How does a small helical protein hold on to a surface that mixes greasy side chains with charged groups and exposed backbone? Covering the greasy parts releases water, but every polar group buried along the way needs a new partner. We meet this problem on a vertebrate dual specificity protein phosphatase.

The target sequence is: TSGSQFEISVQALNELLANDNGLYSLPSCNYNEVFHGIYVGNAVIAQDIRKLQSLGITHIINAAEGSSLMHVNTSPDFYNGTGIVYYGIKANDTASFDLSSYFEDSSEFIDKALSQKDGRVFVHCLQGYSRSATLVIAHLMLRHKMDVKSAVCIVRQKREIGPNDGFLKQLCELNEKLALQGVIVTGT

The starting binder is: GLEEIFRARKASFVRKQGPLRVLRRNLRYAKDSTEEARELLKKYKKIAREVREMAKELRREERELRQ

A model of the two together, with the target as the first chain:
């Protein structure tokens, strides 16, 4: 039976994220440019203002805002005087957290950053692996009209990533929604 | 002092979360009964035990700081 060409499973995305041996690995770098002007990275780089400025970062998304051990406790005040524009999301890296409710707003923030002359955006969480990677994948789907497999591949080719299965499911749901609306073309 | 020791151990605990997460995920999707799966399980059990002990120690140290 033919499934809809719009249906992509979480398992299919996990297969794209694994290496040739079927294994996941941690990123080898603290940050990577994964798409023109879009960086994904960890909390170490996010809190290194000199490094952010040397990279020309003008905008930052903290996809792990919070004070717990699994969050990054920065705020607009942390970047006061730097010129870096800040957007914080209090997201948990759990399958039950609805990160999709932030996809549109985070994508708009990225668009605004990149529309500025020499604008560059750093999207991070604690490890630059799940929460932040998911937001960038969603942005590519929403603004560059990519299906989920294409968007995942583009980011994965630049950085080892592994959104949790709940986030992957939310990306699959976005993919189906965009395909049904005629925004993206899947399976080509 | 106590606060410096707590901060250092908290940082170490946080650094172990990435490896633990990757090992757990690889075990979930690894092919059954392979040498690779056995090695992943050994690494996972070791790090998981270390993280459990670190969490216990961090909770105790946090209580001492509150006193």
């Amino acid at each position: 039976t033919s499934g809809s060409q719009f249906e992509i499973s979480v398992q299919a995305l996990n297969e794209l994220l694994a290496n040739d041996n079927g294994l996941y690995s941690l990123p080898s770098c603290n940050y990577n440019e994964v798409f023109h002007g879009i960086y994904v990275g960890n909390a170490v780089i996010a809190q290194d203002i000199r490094k952010l400025q040397s990279l020309g970062i003008t905008h930052i998304i903290n996809a792990a805002e919070g004070s717990s051990l699994m969050h990054v406790n920065t705020s607009p005040d942390f970047y006061n005087g730097t010129g870096i524009v800040y957007y914080g999301i209090k997201a948990n890296d759990t399958a039950s957290f609805d990160l999709s409710s932030y996809f549109e707003d985070s994508s708009e923030f990225i668009d605004k950053a990149l529309s500025q002359k020499d604008g560059r955006v750093f999207v991070h969480c604690l490890q630059g692996y799940s929460r932040s990677a998911t937001l960038v994948i969603a942005h590519l789907m929403l603004r560059h009209k990519m299906d989920v497999k294409s968007a995942v591949c583009i980011v994965r080719q630049k950085r080892e990533i592994g959104p949790n299965d709940g986030f992957l499911k939310q990306l699959c749901e976005l993919n189906e929604k965009l395909a049904l609306q005629g925004v993206i073309v899947t399976g080509t | 002092g106590l606060e410096e020791i707590f901060r250092a151990r908290k940082a170490s605990f946080v650094r172990k979360q990435g490896p633990l997460r990757v090992l757990r995920r690889n075990l979930r999707y690894a092919k059954d009964s392979t040498e690779e799966a056995r090695e992943l399980l050994k690494k996972y059990k070791k790090i998981a035990r270390e993280v459990r002990e670190m969490a216990k120690e961090l909770r105790r140290e946090e209580r001492e700081l509150r006193q």

All the structures and binding outcomes here come from computer prediction, and none has been measured in an experiment. The binder has 67 residues and meets the target mainly through its first helix, where the substitutions lie unless I say otherwise. Each step is compared with the working design, the strongest predicted binder up to that point.

We begin with R28Y, replacing a binder arginine that forms a salt bridge with the target's D165. Computed binding stays about level. The tyrosine finds no lasting partner, so the bridge seems dispensable, and we keep the starting design.

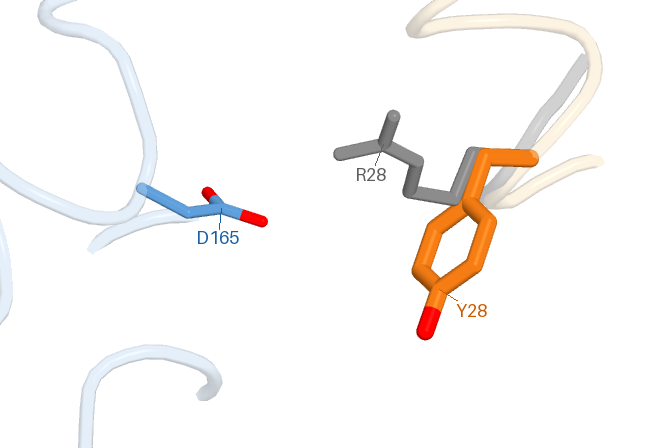
R28Y beside the target's D165, with the old side chain in gray, the new one in orange and target residues in blue. Each close-up shows one of several predicted models, with close polar atoms joined by dashes; a bond that most other predictions lack is treated as absent in the text.

Next comes R21Y. This arginine pairs with the target's D93, leans on Y129, and hydrogen-bonds to S130 and the backbone of G162. Computed binding goes up, and the variant becomes the working design. The tyrosine keeps Y129 and bonds to the backbone of G162 and N164, while binder R25 gains a hydrogen bond to target Y24. In this setting, a ring may fit as a useful alternative to the salt bridge.

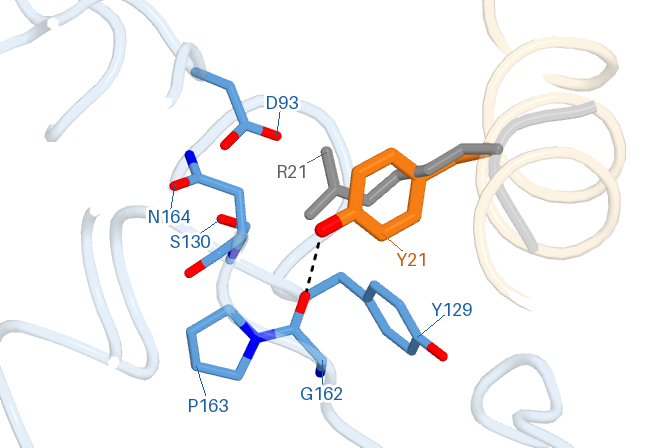
R21Y with target residues D93, Y129, S130, G162 and N164.

Now consider F13H+G18S. The binder's F13 rests against the target's L69 and M70, and its G18 only grazes L26 and Q127. Computed binding goes down sharply, so we drop the pair. The variant cannot be placed reliably. Both substitutions add polarity near greasy side chains, which may be costly, but we cannot tell them apart.

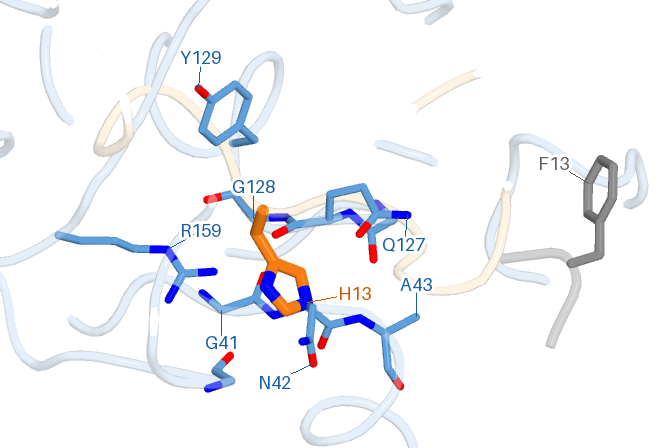
F13H, laid onto the earlier design's pose, with target residues including L126, Q127 and Y129.

Y21F removes the hydroxyl from the tyrosine that touches target Y129 and bonds to the backbone of G162 and N164. Computed binding hardly moves. Phenylalanine keeps only the Y129 contact, suggesting that those hydrogen bonds add little. Y21 stays.

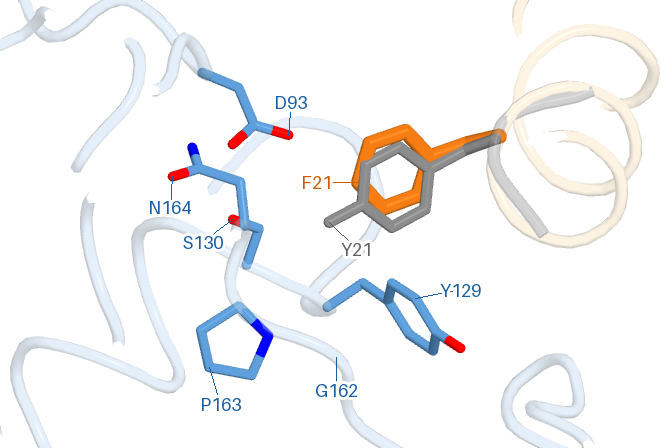
Y21F with the target's Y129, G162 and N164.

In V14I+R28H, the valine touches target L126 and makes a backbone hydrogen bond to Q127, while the arginine pairs with D165. We see no real change in computed binding and adopt neither. Isoleucine reproduces the valine's contacts and histidine just brushes D165, so again that salt bridge looks optional.

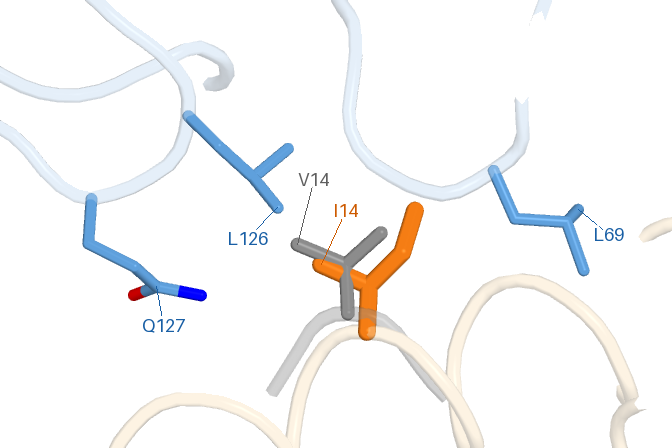
V14I with the target's L69, L126 and Q127.

The following step is N26D+L58F. Binder N26 lies against target L23 and Y24 and bonds to the Y24 backbone; L58, on the second helix, touches L69. Down goes computed binding, by a large margin, and the pair is discarded. No dependable complex emerges. Aspartate lacks the amide's hydrogen-bond donor and phenylalanine adds bulk, so either could be responsible.

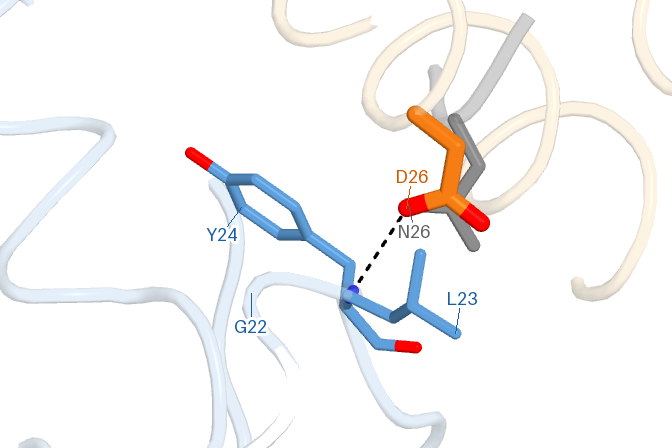
N26D with the target's G22, L23 and Y24.

Then we have R25I+A55L. Binder R25 bridges to target D165, lies against Y24 and G162, and hydrogen-bonds to N14, Y24 and the backbone of G162 and P163. A55, on the second helix, has no regular target partner. Computed binding goes far down, and we leave both behind. The placement becomes uncertain. Isoleucine cannot supply that polar network, a plausible cause, although A55L may contribute.

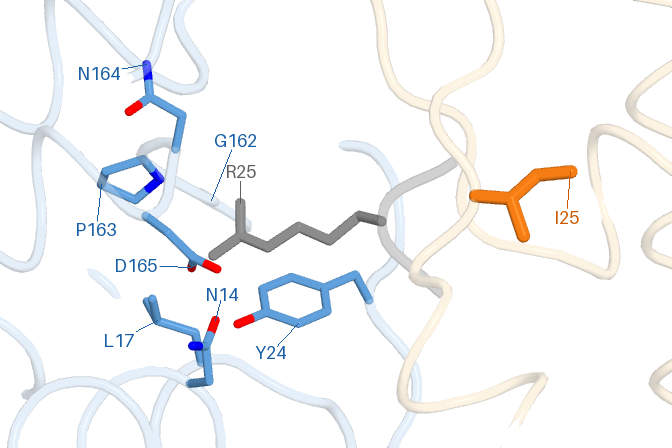
R25I, laid onto the earlier design's pose, with the target's N14, Y24, G162, P163 and D165.

With G18L, we return to the glycine that skims the target's L26 and Q127. Here computed binding goes up, and L18 joins the working design. The leucine reaches target L26, P27, Q127 and Y129, though binder V22 loses touch with S25. It probably fills space that glycine left empty, and leucine also favors a helix more than glycine does.

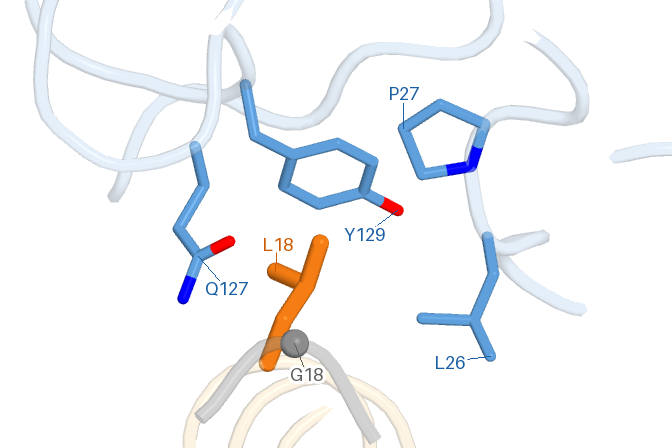
G18L with the target's L26, P27, Q127 and Y129.

R7E reverses the charge of a binder residue with no persistent target contact. Computed binding is essentially unchanged. Glutamate finds no partner either, which likely explains the indifference, and R7 remains.

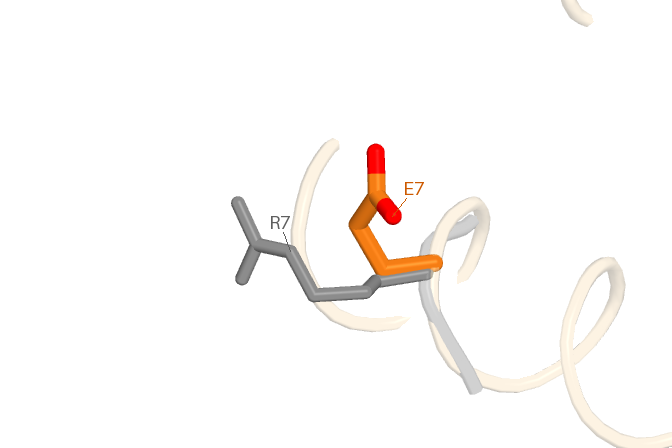
R7E, with no target residue close enough to be drawn.

R25E makes the same reversal at the arginine that engages target N14, Y24, D165 and the backbone of G162 and P163. This sends computed binding steeply down, so we retain R25. There is no trustworthy arrangement to inspect, but glutamate would bring negative charge toward D165 and could not donate hydrogen bonds to backbone carbonyls. Like isoleucine, it lacks what arginine seems to provide here.

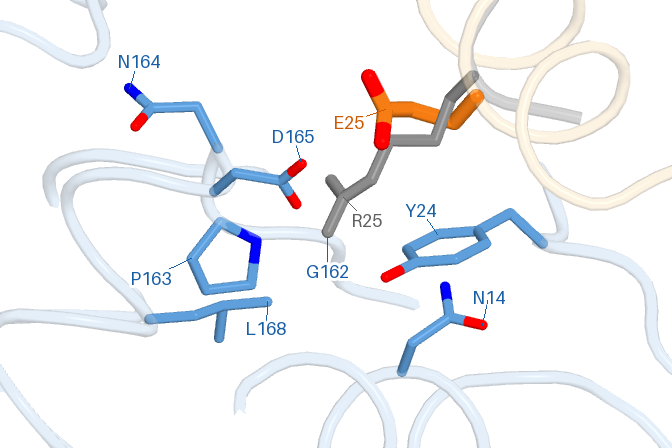
R25E with the target's N14, Y24, G162, P163 and D165.

What about V22K? The binder's valine nestles among target Y24, L26 and Y129. Computed binding goes down heavily, and the valine stays. The prediction no longer settles on a complex, presumably because a long, charged side chain fits badly into this compact, hydrophobic spot.

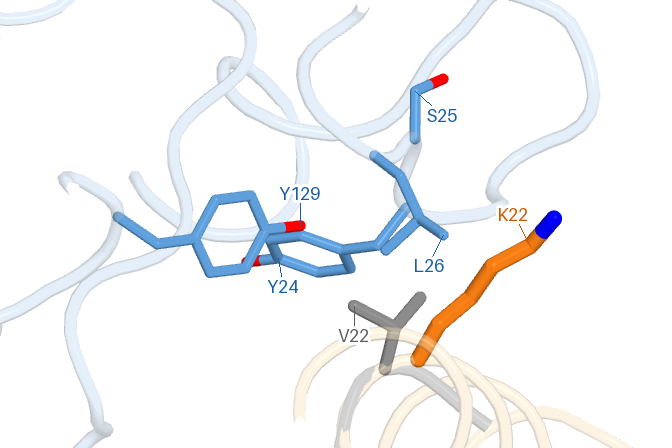
V22K with the target's Y24, S25, L26 and Y129.

Q17Y replaces a glutamine that lies against the target's M70. The result is that computed binding goes down, and we keep Q17. Tyrosine still touches M70, and contacts even appear elsewhere: binder F13 with M70, Y21 with D93, and L58 with L69. These contacts do not explain the loss.

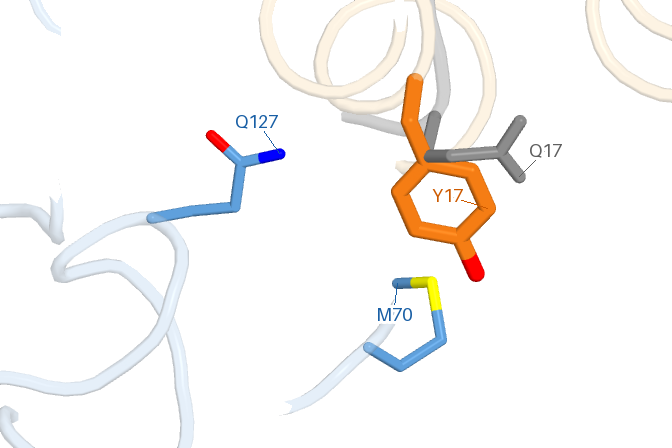
Q17Y with the target's M70 and Q127.

We turn to Y29F, where the binder's tyrosine touches target N14 and hydrogen-bonds to both N14 and D165. Computed binding holds roughly steady, and Y29 is retained. Phenylalanine sits against N14 and Y24, so the added surface contact may offset the missing hydroxyl, or its bonds may count for little.

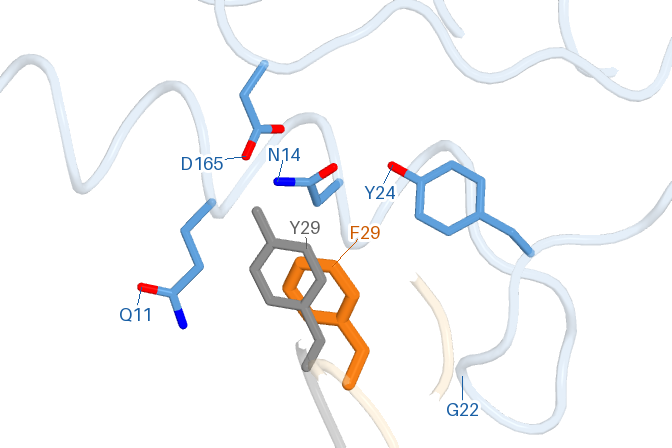
Y29F with the target's N14, Y24 and D165.

Y21R restores the original arginine in place of the ring that meets target Y129 and the backbone of G162 and N164. Computed binding comes out about the same, so Y21 continues. Arginine regains the D93 salt bridge, and binder Y29 stops resting against N14. The earlier advantage of tyrosine does not reappear, perhaps because L18 now also covers Y129.

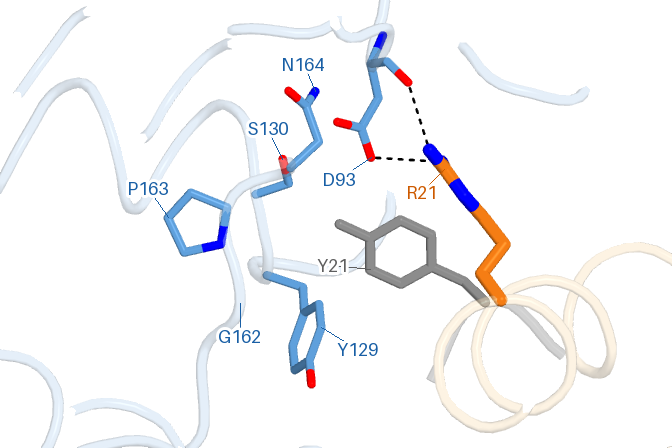
Y21R with the target's D93, Y129, G162 and N164.

In F13Y+L18G, the phenylalanine starts against target L69, and the leucine against L26, P27, Q127 and Y129. Computed binding goes a long way down, and the working design stands. Y13 still meets L69, but glycine scarcely reaches L26 and Q127, while binder V22 picks up S25 and R25 picks up G162. Losing the leucine probably hurts, given its earlier benefit alone, though the new hydroxyl may share the blame.

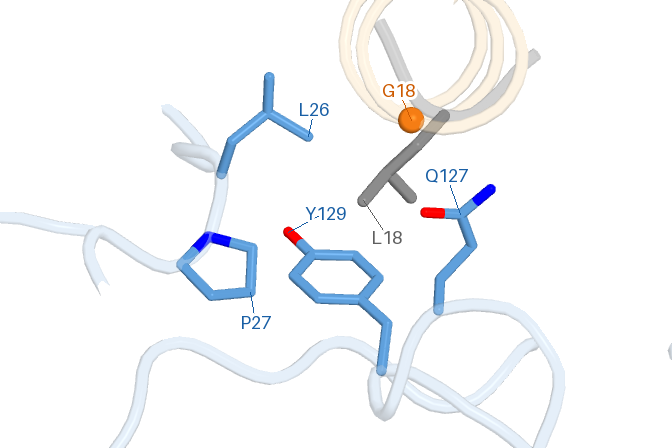
L18G with the target's L26, P27, Q127 and Y129.

N26Y changes the asparagine that fits against target L23 and Y24 and bonds to the Y24 backbone. We find computed binding going strongly down, and N26 stays. The binder has no convincing position. Tyrosine, like aspartate, removes the amide, so this spot may need a small side chain that can donate a hydrogen bond.

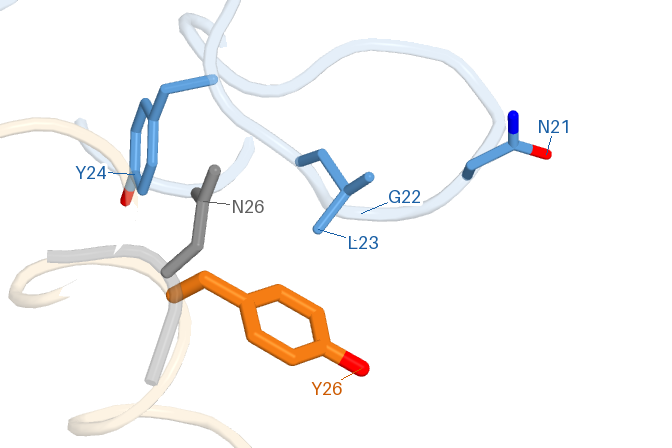
N26Y with the target's G22, L23 and Y24.

Now take K10Y+Y29R. The lysine touches target L69, while the tyrosine touches N14 and bonds to N14 and D165. Computed binding goes up, and both substitutions are carried forward. The binder shifts on the surface: Y10 meets target A43 and bonds to Q47, and R29 lies along N14 and Y24, bonding to the backbone of G22.

Binder A11 and V14 now reach target V44, and Q17 bonds to Q127. In exchange, V14 leaves L126, L18 leaves Y129, and Y21 loses its bond to G162. The new seating may explain the gain, but neither substitution can be credited separately.

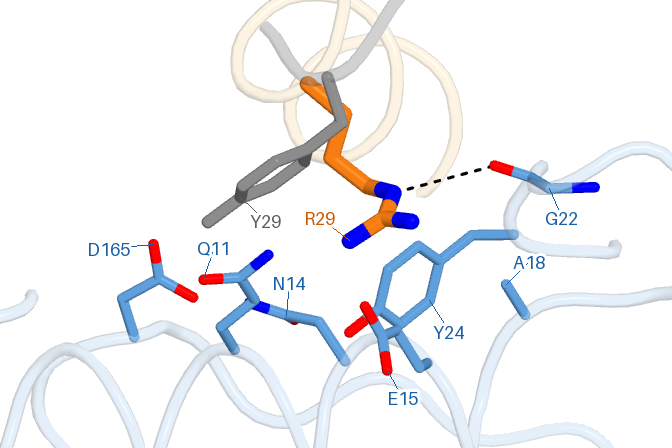
Y29R with the target's N14, G22, Y24 and D165.

That gives us the best design overall, K10Y+G18L+R21Y+Y29R. Its computed binding is far above that of the start, and its interface is predicted with confidence.

Its sequence is: GLEEIFRARYASFVRKQLPLYVLRRNLRRAKDSTEEARELLKKYKKIAREVREMAKELRREERELRQ

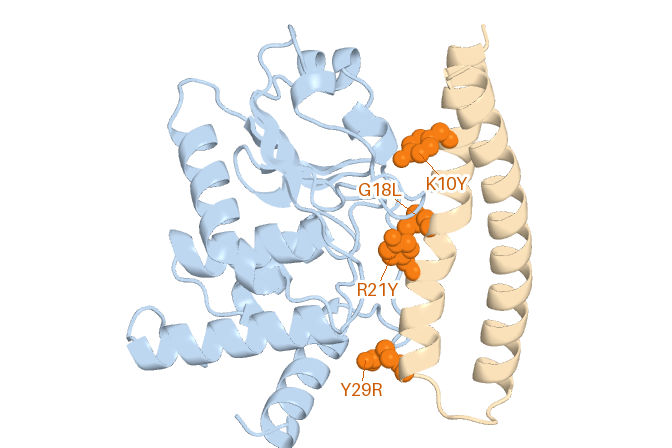
The whole final complex, with the target in pale blue, the binder in pale orange and the side chains that differ from the start as orange spheres.

So what does this target want? The predictions favor a helix with a hydrophobic center: leucine at binder position 18 against target L26 and P27, and valine at 22 among Y24, L26 and Y129. Beside these, they favor asparagine at 26 for the Y24 backbone, and arginine at 25, which in the final complex pairs with D93 and bonds to S130 and the G162 backbone.

Binder position 21 accepts a ring or, with L18 present, arginine. Y10 and R29 are favored as a pair, Q17 is preferred to tyrosine, and F13 against target L69 is prudent to keep, though never tested alone. Positions 7 and 28 appear tolerant where tested. The predictions argue against glycine at 18, lysine at 22, negative charge at 25 and a bulky ring at 26.